# Swaps in a nanobody against a bacterial DUF2283 domain-containing protein

Target, a bacterial DUF2283 domain-containing protein: MKVKYDKEQDIVYVSFSDEPVYESDEEKPGMILDYSASGRIVGIEMLKASEQLENPSKVEYEIA

Starting nanobody, numbered sequentially along the chain: QWQLVESGGGLVQAGGSLRLSCTASGFTFSDYGMGWYRQTAGNEREWVAFIYAGGLIIYADSVKGRFTISRDNAKNTVYLQMNSLKPEDTAVYYCATGRSLARGFDSWGQGTPVTVSS

All structures and binding outcomes described here are computed predictions, not measurements.

## Threonine in place of Tyr52 and histidine in place of Ser100

Checked in silico, this pair of binder swaps looks like a large downgrade from the starting design. Tyr52, in CDR2, lies against target Ser24 and Ile32 and hydrogen-bonds to target Glu45, while Ser100, in CDR3, only grazes the surface. The variant cannot be placed reliably on the target, and neither swap can be blamed separately.

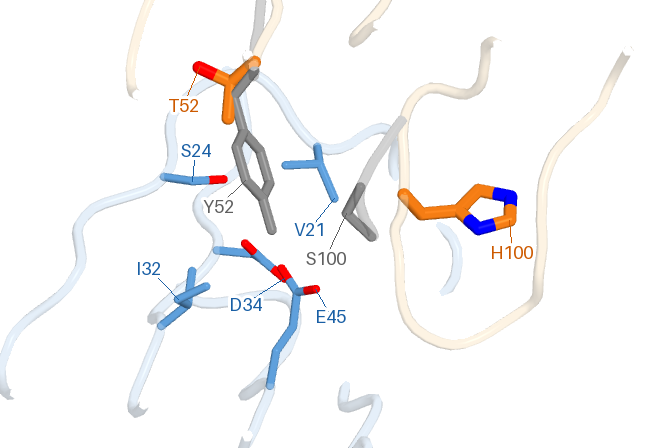
Thr52 and His100 are overlaid on the earlier pose near target Ser24, Ile32 and Glu45, with old side chains gray, new ones orange and target residues blue. Each close-up shows one of several predicted models, with close polar atoms joined by dashes; the text goes by what most predictions agree on, which may be fewer bonds.

## Glutamine in place of Ala102

With Gln102 included, the binder is expected to underperform the starting design. The backbone of Ala102, in CDR3, hydrogen-bonds to target Lys4 and Glu45, and the residue nestles against target Tyr13. The variant has no dependable pose, so a lack of room for glutamine is only an inference.

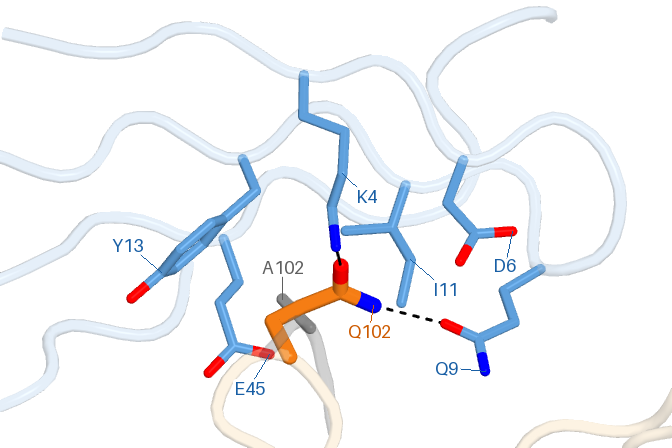
Glutamine replaces Ala102 near target Lys4, Tyr13 and Glu45.

## Isoleucine in place of Ala102 and leucine in place of Arg103

Predicted binding after these two swaps moves downward from the starting design. Ile102 touches target Lys4, Asp6, Ile11 and Tyr13 but lacks alanine's backbone hydrogen bonds. Leu103 merely brushes target Lys4, giving up arginine's hydrogen bonds to target Tyr13 and the backbone of Ser17 and Glu19. New contacts elsewhere apparently do not compensate, and either swap could be responsible.

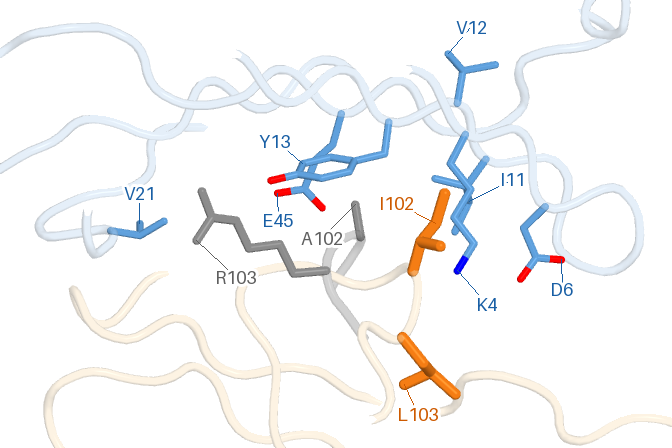
Isoleucine and leucine replace Ala102 and Arg103 near target Lys4, Ile11 and Tyr13.

## Valine in place of Ala102

In the model, Val102 appears to compromise binding severely relative to the starting design. No reliable bound arrangement emerges. Valine branches next to the main chain, which may obstruct the close approach that lets alanine's backbone bond to target Lys4 and Glu45.

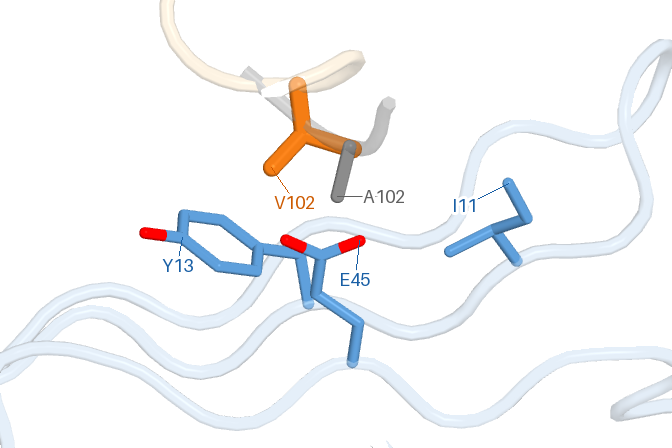
Valine replaces Ala102 near target Ile11, Tyr13 and Glu45.

## Arginine in place of Gly54

Predicted binding with Arg54 is improved over the starting design. This CDR2 glycine hardly reaches target Tyr22, whereas arginine lies along both Tyr22 and Glu23. The added packing probably helps, and a positive charge may suit this acidic strand. Although framework Tyr37 loses its hydrogen bond to target Gln9, the variant becomes the best design so far.

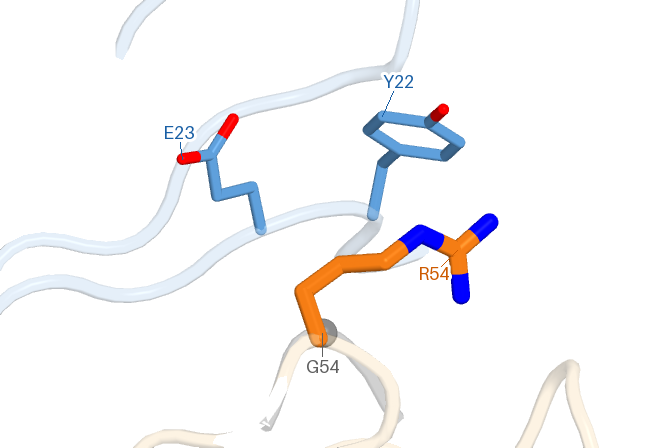
Arginine replaces Gly54 beside target Tyr22 and Glu23.

## Tyrosine in place of Arg103

With Tyr103, computed binding stays about level with the best design so far. Tyrosine gives up arginine's hydrogen bonds but still rests on target Tyr13 and bonds through its backbone to target Lys4. Framework Trp47 also gains contact with target Leu47. Gains and losses seem to balance, and Arg103 stays.

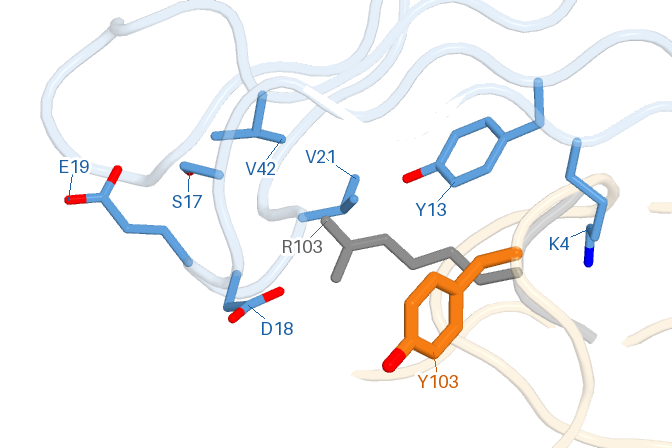
Tyrosine replaces Arg103 near target Lys4, Tyr13, Ser17 and Glu19.

## Isoleucine in place of Leu101

In silico, Ile101 looks like a wash. This CDR3 residue keeps its backbone hydrogen bond to target Glu45 but loses its packing against target Ile11, while binder Ile58 picks up target Glu26. Leucine's exact shape seems unimportant in this exchange, and the swap is not carried forward.

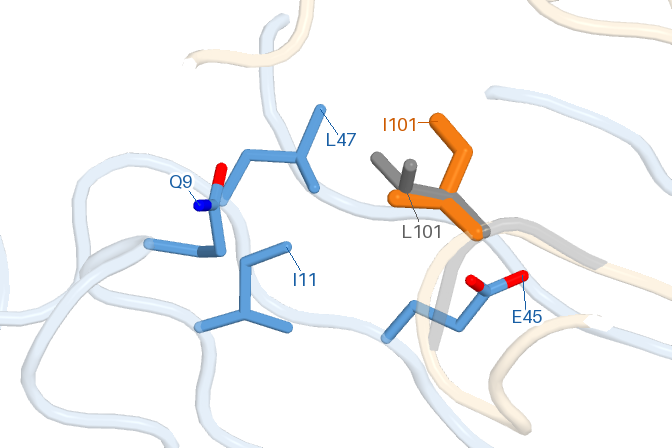
Isoleucine replaces Leu101 near target Ile11 and Glu45.

## Valine in place of Arg54

A binder carrying Val54 is expected to fall far short of the best design so far. Valine retains contact with target Glu23 but not Tyr22, and binder Leu101 loses its backbone hydrogen bond to target Glu45. Arginine's reach, its charge or both probably matter here.

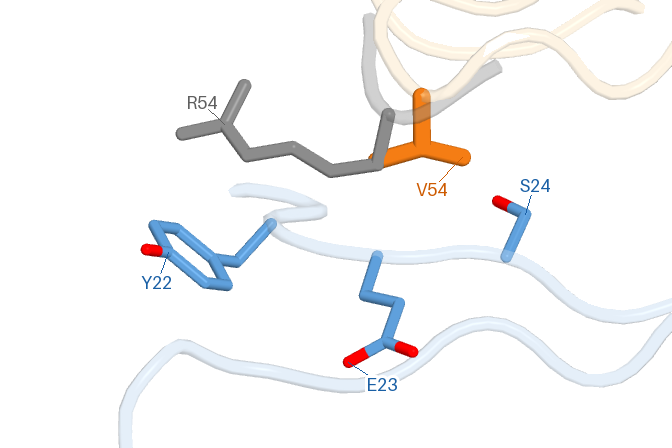
Valine replaces Arg54 near target Tyr22, Glu23 and Ser24.

## Tryptophan in place of Arg54 and methionine in place of Ser100

Per the model, this pair moves binding below the best design so far. Trp54 spreads along target Val21 through Ser24 and hydrogen-bonds to Ser24, while Met100 meets target Tyr13, Asp34 and Glu45. However, binder Tyr52 loses its packing with target Ser24 and Ile32, as does binder Leu56 with target Asp25. One or both new side chains may displace useful CDR2 contacts.

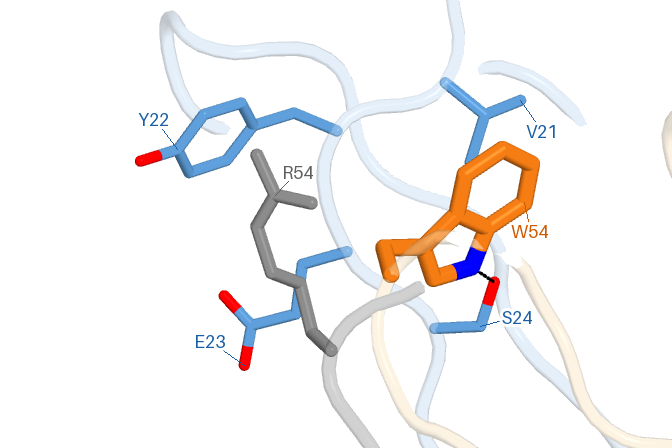
Tryptophan replaces Arg54 along target Val21, Tyr22, Glu23 and Ser24.

## Leucine in place of Ile58

Leu58 appears neutral for predicted binding. This CDR2 residue keeps its contact with target Ile32 and adds Leu47, but binder Tyr52 parts from target Ile32 and binder Leu101 loses its backbone bond to target Glu45. These changes may offset each other, and Ile58 is retained.

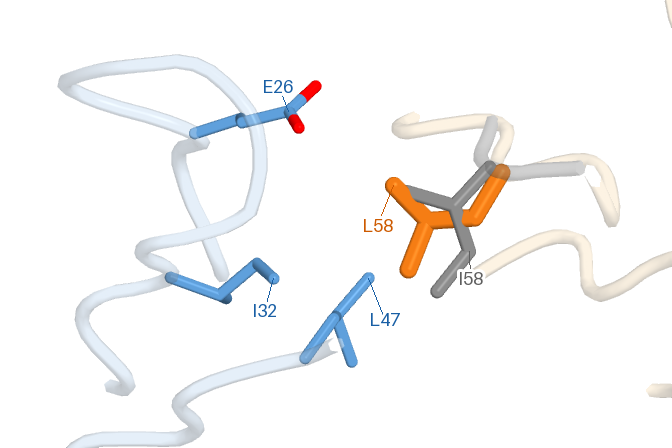
Leucine replaces Ile58 near target Ile32 and Leu47.

## Aspartate in place of Ser100

Modelled binding with Asp100 is greatly impaired relative to the best design so far. Serine sits at the edge of contact with target Asp34 and Glu45, and aspartate brings a negative charge close to both. Repulsion is the likely cost, accompanied by lost packing between binder Arg103 and target Val21.

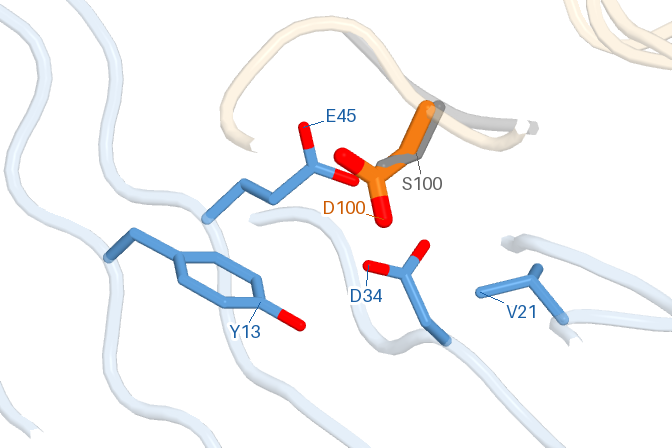
Aspartate replaces Ser100 near target Asp34 and Glu45.

## Valine in place of Arg54 and phenylalanine in place of Leu101

With Val54 and Phe101 together, predicted binding goes down sharply. The swaps remove side chains that rest on target Tyr22, Glu23 and Ile11, and no trustworthy pose shows what replaces those contacts. Val54 is already very costly alone, so this variant says little about phenylalanine.

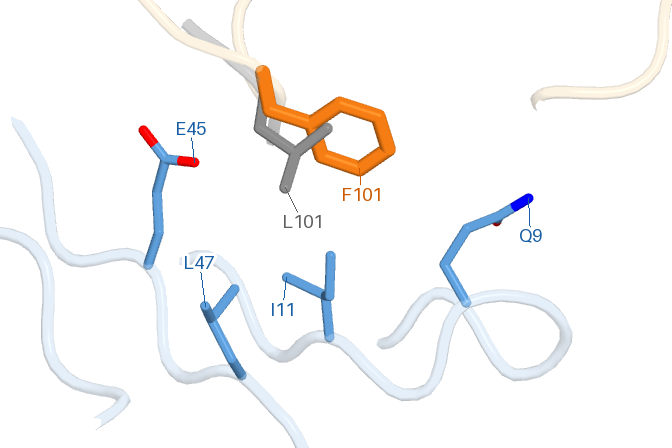
Phenylalanine replaces Leu101 near target Ile11, Glu45 and Leu47.

## Tryptophan in place of Arg99

Checked computationally, Trp99 looks like an upgrade. In the best design so far, this CDR3 arginine only skims target Pro20 and Val21. Tryptophan settles against both, and its broad ring plausibly suits these nonpolar residues. Binder Tyr52 also gains packing with target Glu45, while binder Arg103 trades hydrogen bonds to target Tyr13 and Ser17 for one to the Asp18 backbone. Trp99 is carried forward with Arg54.

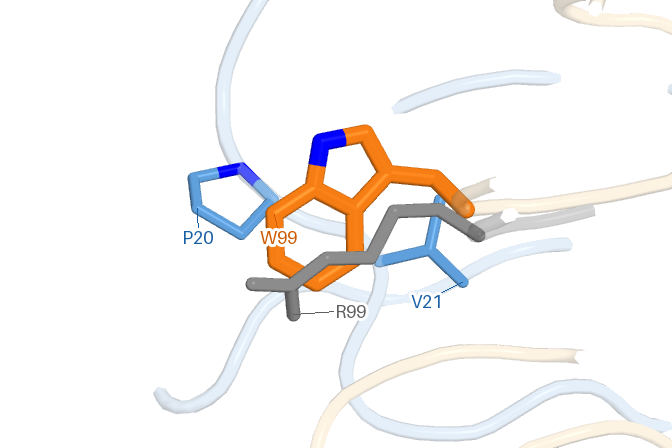
Tryptophan replaces Arg99 beside target Pro20 and Val21.

## Arginine in place of Ser100

With Arg100 included, the binder is predicted to trail the best design so far. Unlike serine, arginine hydrogen-bonds to target Tyr13 and presses against Glu45. Yet binder Ala102 loses its backbone bond to target Lys4, and binder Tyr52 and Asp61 each lose some packing. Despite a charge that complements the nearby acids, arginine may be too bulky.

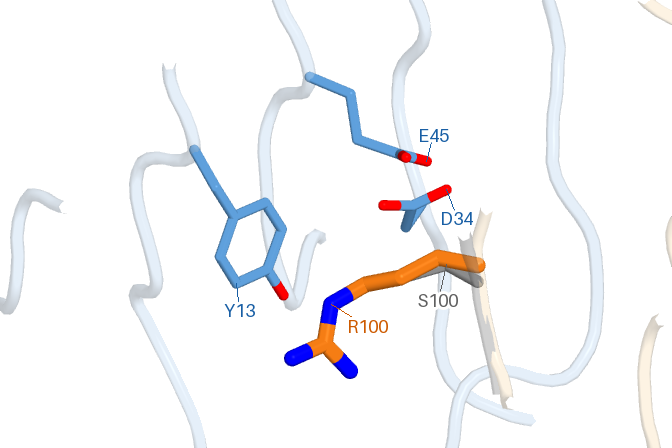
Arginine replaces Ser100 near target Tyr13, Asp34 and Glu45.

## Valine in place of Ile58

Modelled binding with Val58 moves neither clearly up nor down. The residue shifts its contact from target Ile32 to Leu47, apparently an even trade between hydrophobic partners, while framework Asp61 comes near the like-charged target Glu51. The best design so far is unchanged.

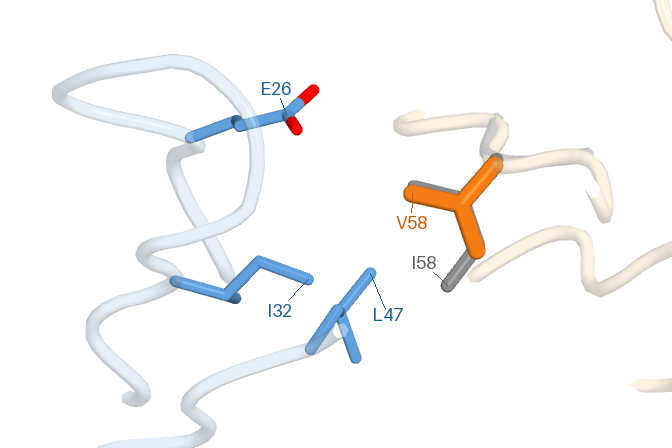
Valine replaces Ile58 near target Ile32 and Leu47.

## Asparagine in place of Ser100 and phenylalanine in place of Ala102

In the prediction, Asn100 with Phe102 appears to weaken binding. Asparagine adds hydrogen bonds to target Tyr13 and Asp34, and phenylalanine covers target Lys4, Asp6 and Ile11 through Tyr13. Alanine's backbone bonds disappear, however, along with binder Leu101's packing against target Ile11. Broader contact seems a poor substitute, though the two swaps' effects cannot be separated.

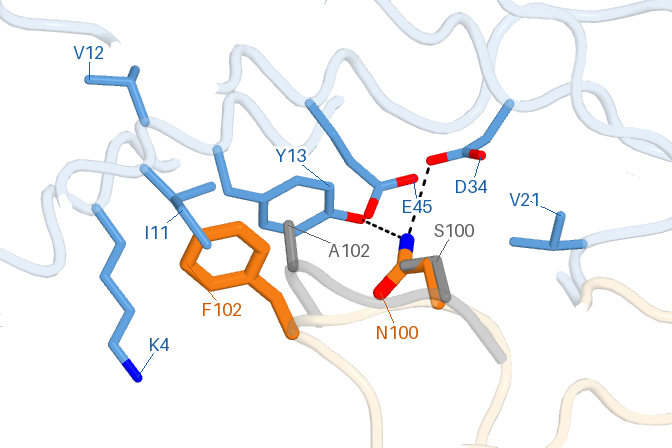
Asparagine and phenylalanine replace Ser100 and Ala102 near target Lys4, Tyr13, Asp34 and Glu45.

## Serine in place of Tyr52

Computed binding with Ser52 is impaired relative to the best design so far. Tyrosine touches target Ser24, Ile32 and Glu45 and hydrogen-bonds to the last, whereas serine makes no lasting contact. Binder Leu56 also loses target Asp25 and Glu26. Although binder Tyr37 and Arg103 regain hydrogen bonds, serine seems too short to anchor CDR2 as the ring does.

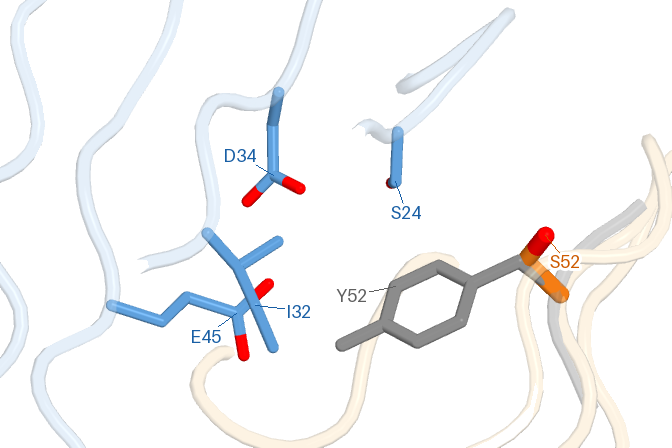
Serine replaces Tyr52 near target Ser24, Ile32 and Glu45.

## Valine in place of Ile58 and methionine in place of Phe105

With Val58 and Met105 together, predicted binding goes up, and both are carried forward. Valine again exchanges target Ile32 for Leu47. Because that swap alone is neutral in the same background, the gain points to Met105, either by itself or in combination with valine. Neither phenylalanine nor methionine at this CDR3 position touches the target consistently, so the contacts do not explain the result.

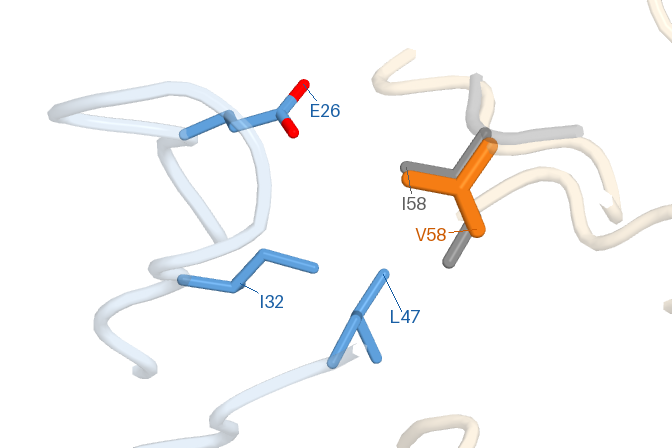
Valine replaces Ile58 near target Glu26, Ile32 and Leu47.

## Arginine in place of Ala102

In silico, Arg102 looks like a large downgrade from the best design so far. The variant yields no convincing pose. As with the other replacements for alanine, a larger side chain may prevent the snug backbone fit against target Lys4 and Glu45.

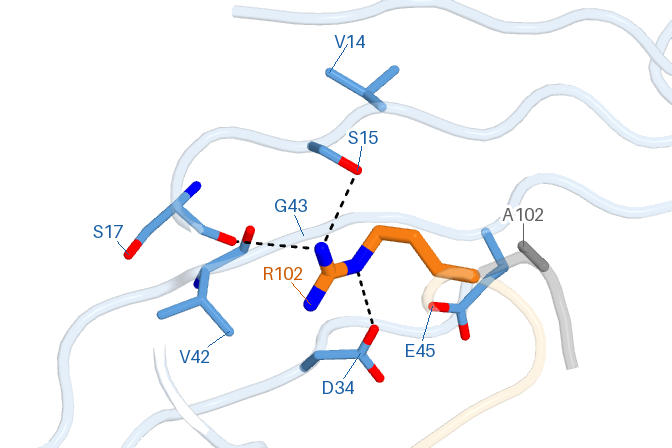
Arginine replaces Ala102, with target Ser17, Asp34, Val42 and Glu45 drawn.

## The final design and what the target favors

The best design overall has arginine in place of Gly54, valine in place of Ile58, tryptophan in place of Arg99 and methionine in place of Phe105. It is predicted to bind far better than the starting design, and its interface is modelled with confidence.

Final nanobody: QWQLVESGGGLVQAGGSLRLSCTASGFTFSDYGMGWYRQTAGNEREWVAFIYARGLIVYADSVKGRFTISRDNAKNTVYLQMNSLKPEDTAVYYCATGWSLARGMDSWGQGTPVTVSS

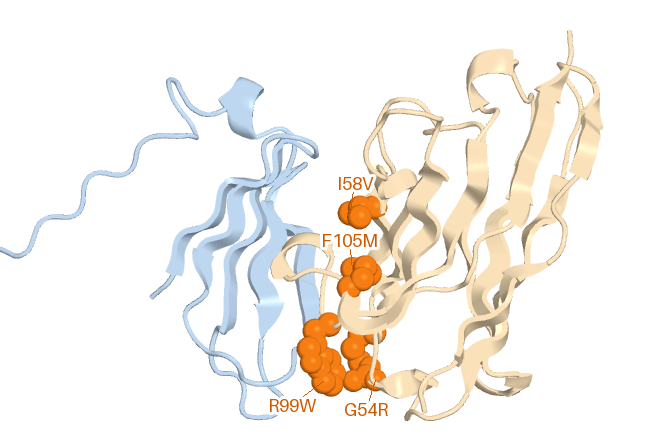
The final complex shows the target in pale blue and the binder in pale orange, with side chains that differ from the start as orange spheres.

The predictions favor a CDR3 whose backbone lies close to the target, with Leu101 and Ala102 hydrogen-bonding to target Glu45 and Ala102 also to target Lys4. Binder positions 100 and 102 do best as serine and alanine, since every variant that enlarges either fares worse, even when it adds contacts. Bulk is favored at position 99, where tryptophan covers target Pro20 and Val21. Position 101 accepts leucine or isoleucine, and position 103 accepts arginine or tyrosine against target Tyr13.

In CDR2, the predictions favor tyrosine at 52 for its packing and its hydrogen bond to target Glu45, and a long, positive arginine at 54 along target Tyr22 and Glu23. Position 58 tolerates isoleucine, leucine or valine, and the pairing of Val58 with Met105 is favored for reasons the contacts leave open. Binder Leu56 adds packing and framework Asp61 forms a salt bridge with target Lys48, though no variant tests either.

The predictions argue against a negative charge at binder position 100 beside target Asp34 and Glu45, short side chains at binder positions 52 and 54, and added bulk that costs Ala102 its backbone hydrogen bonds.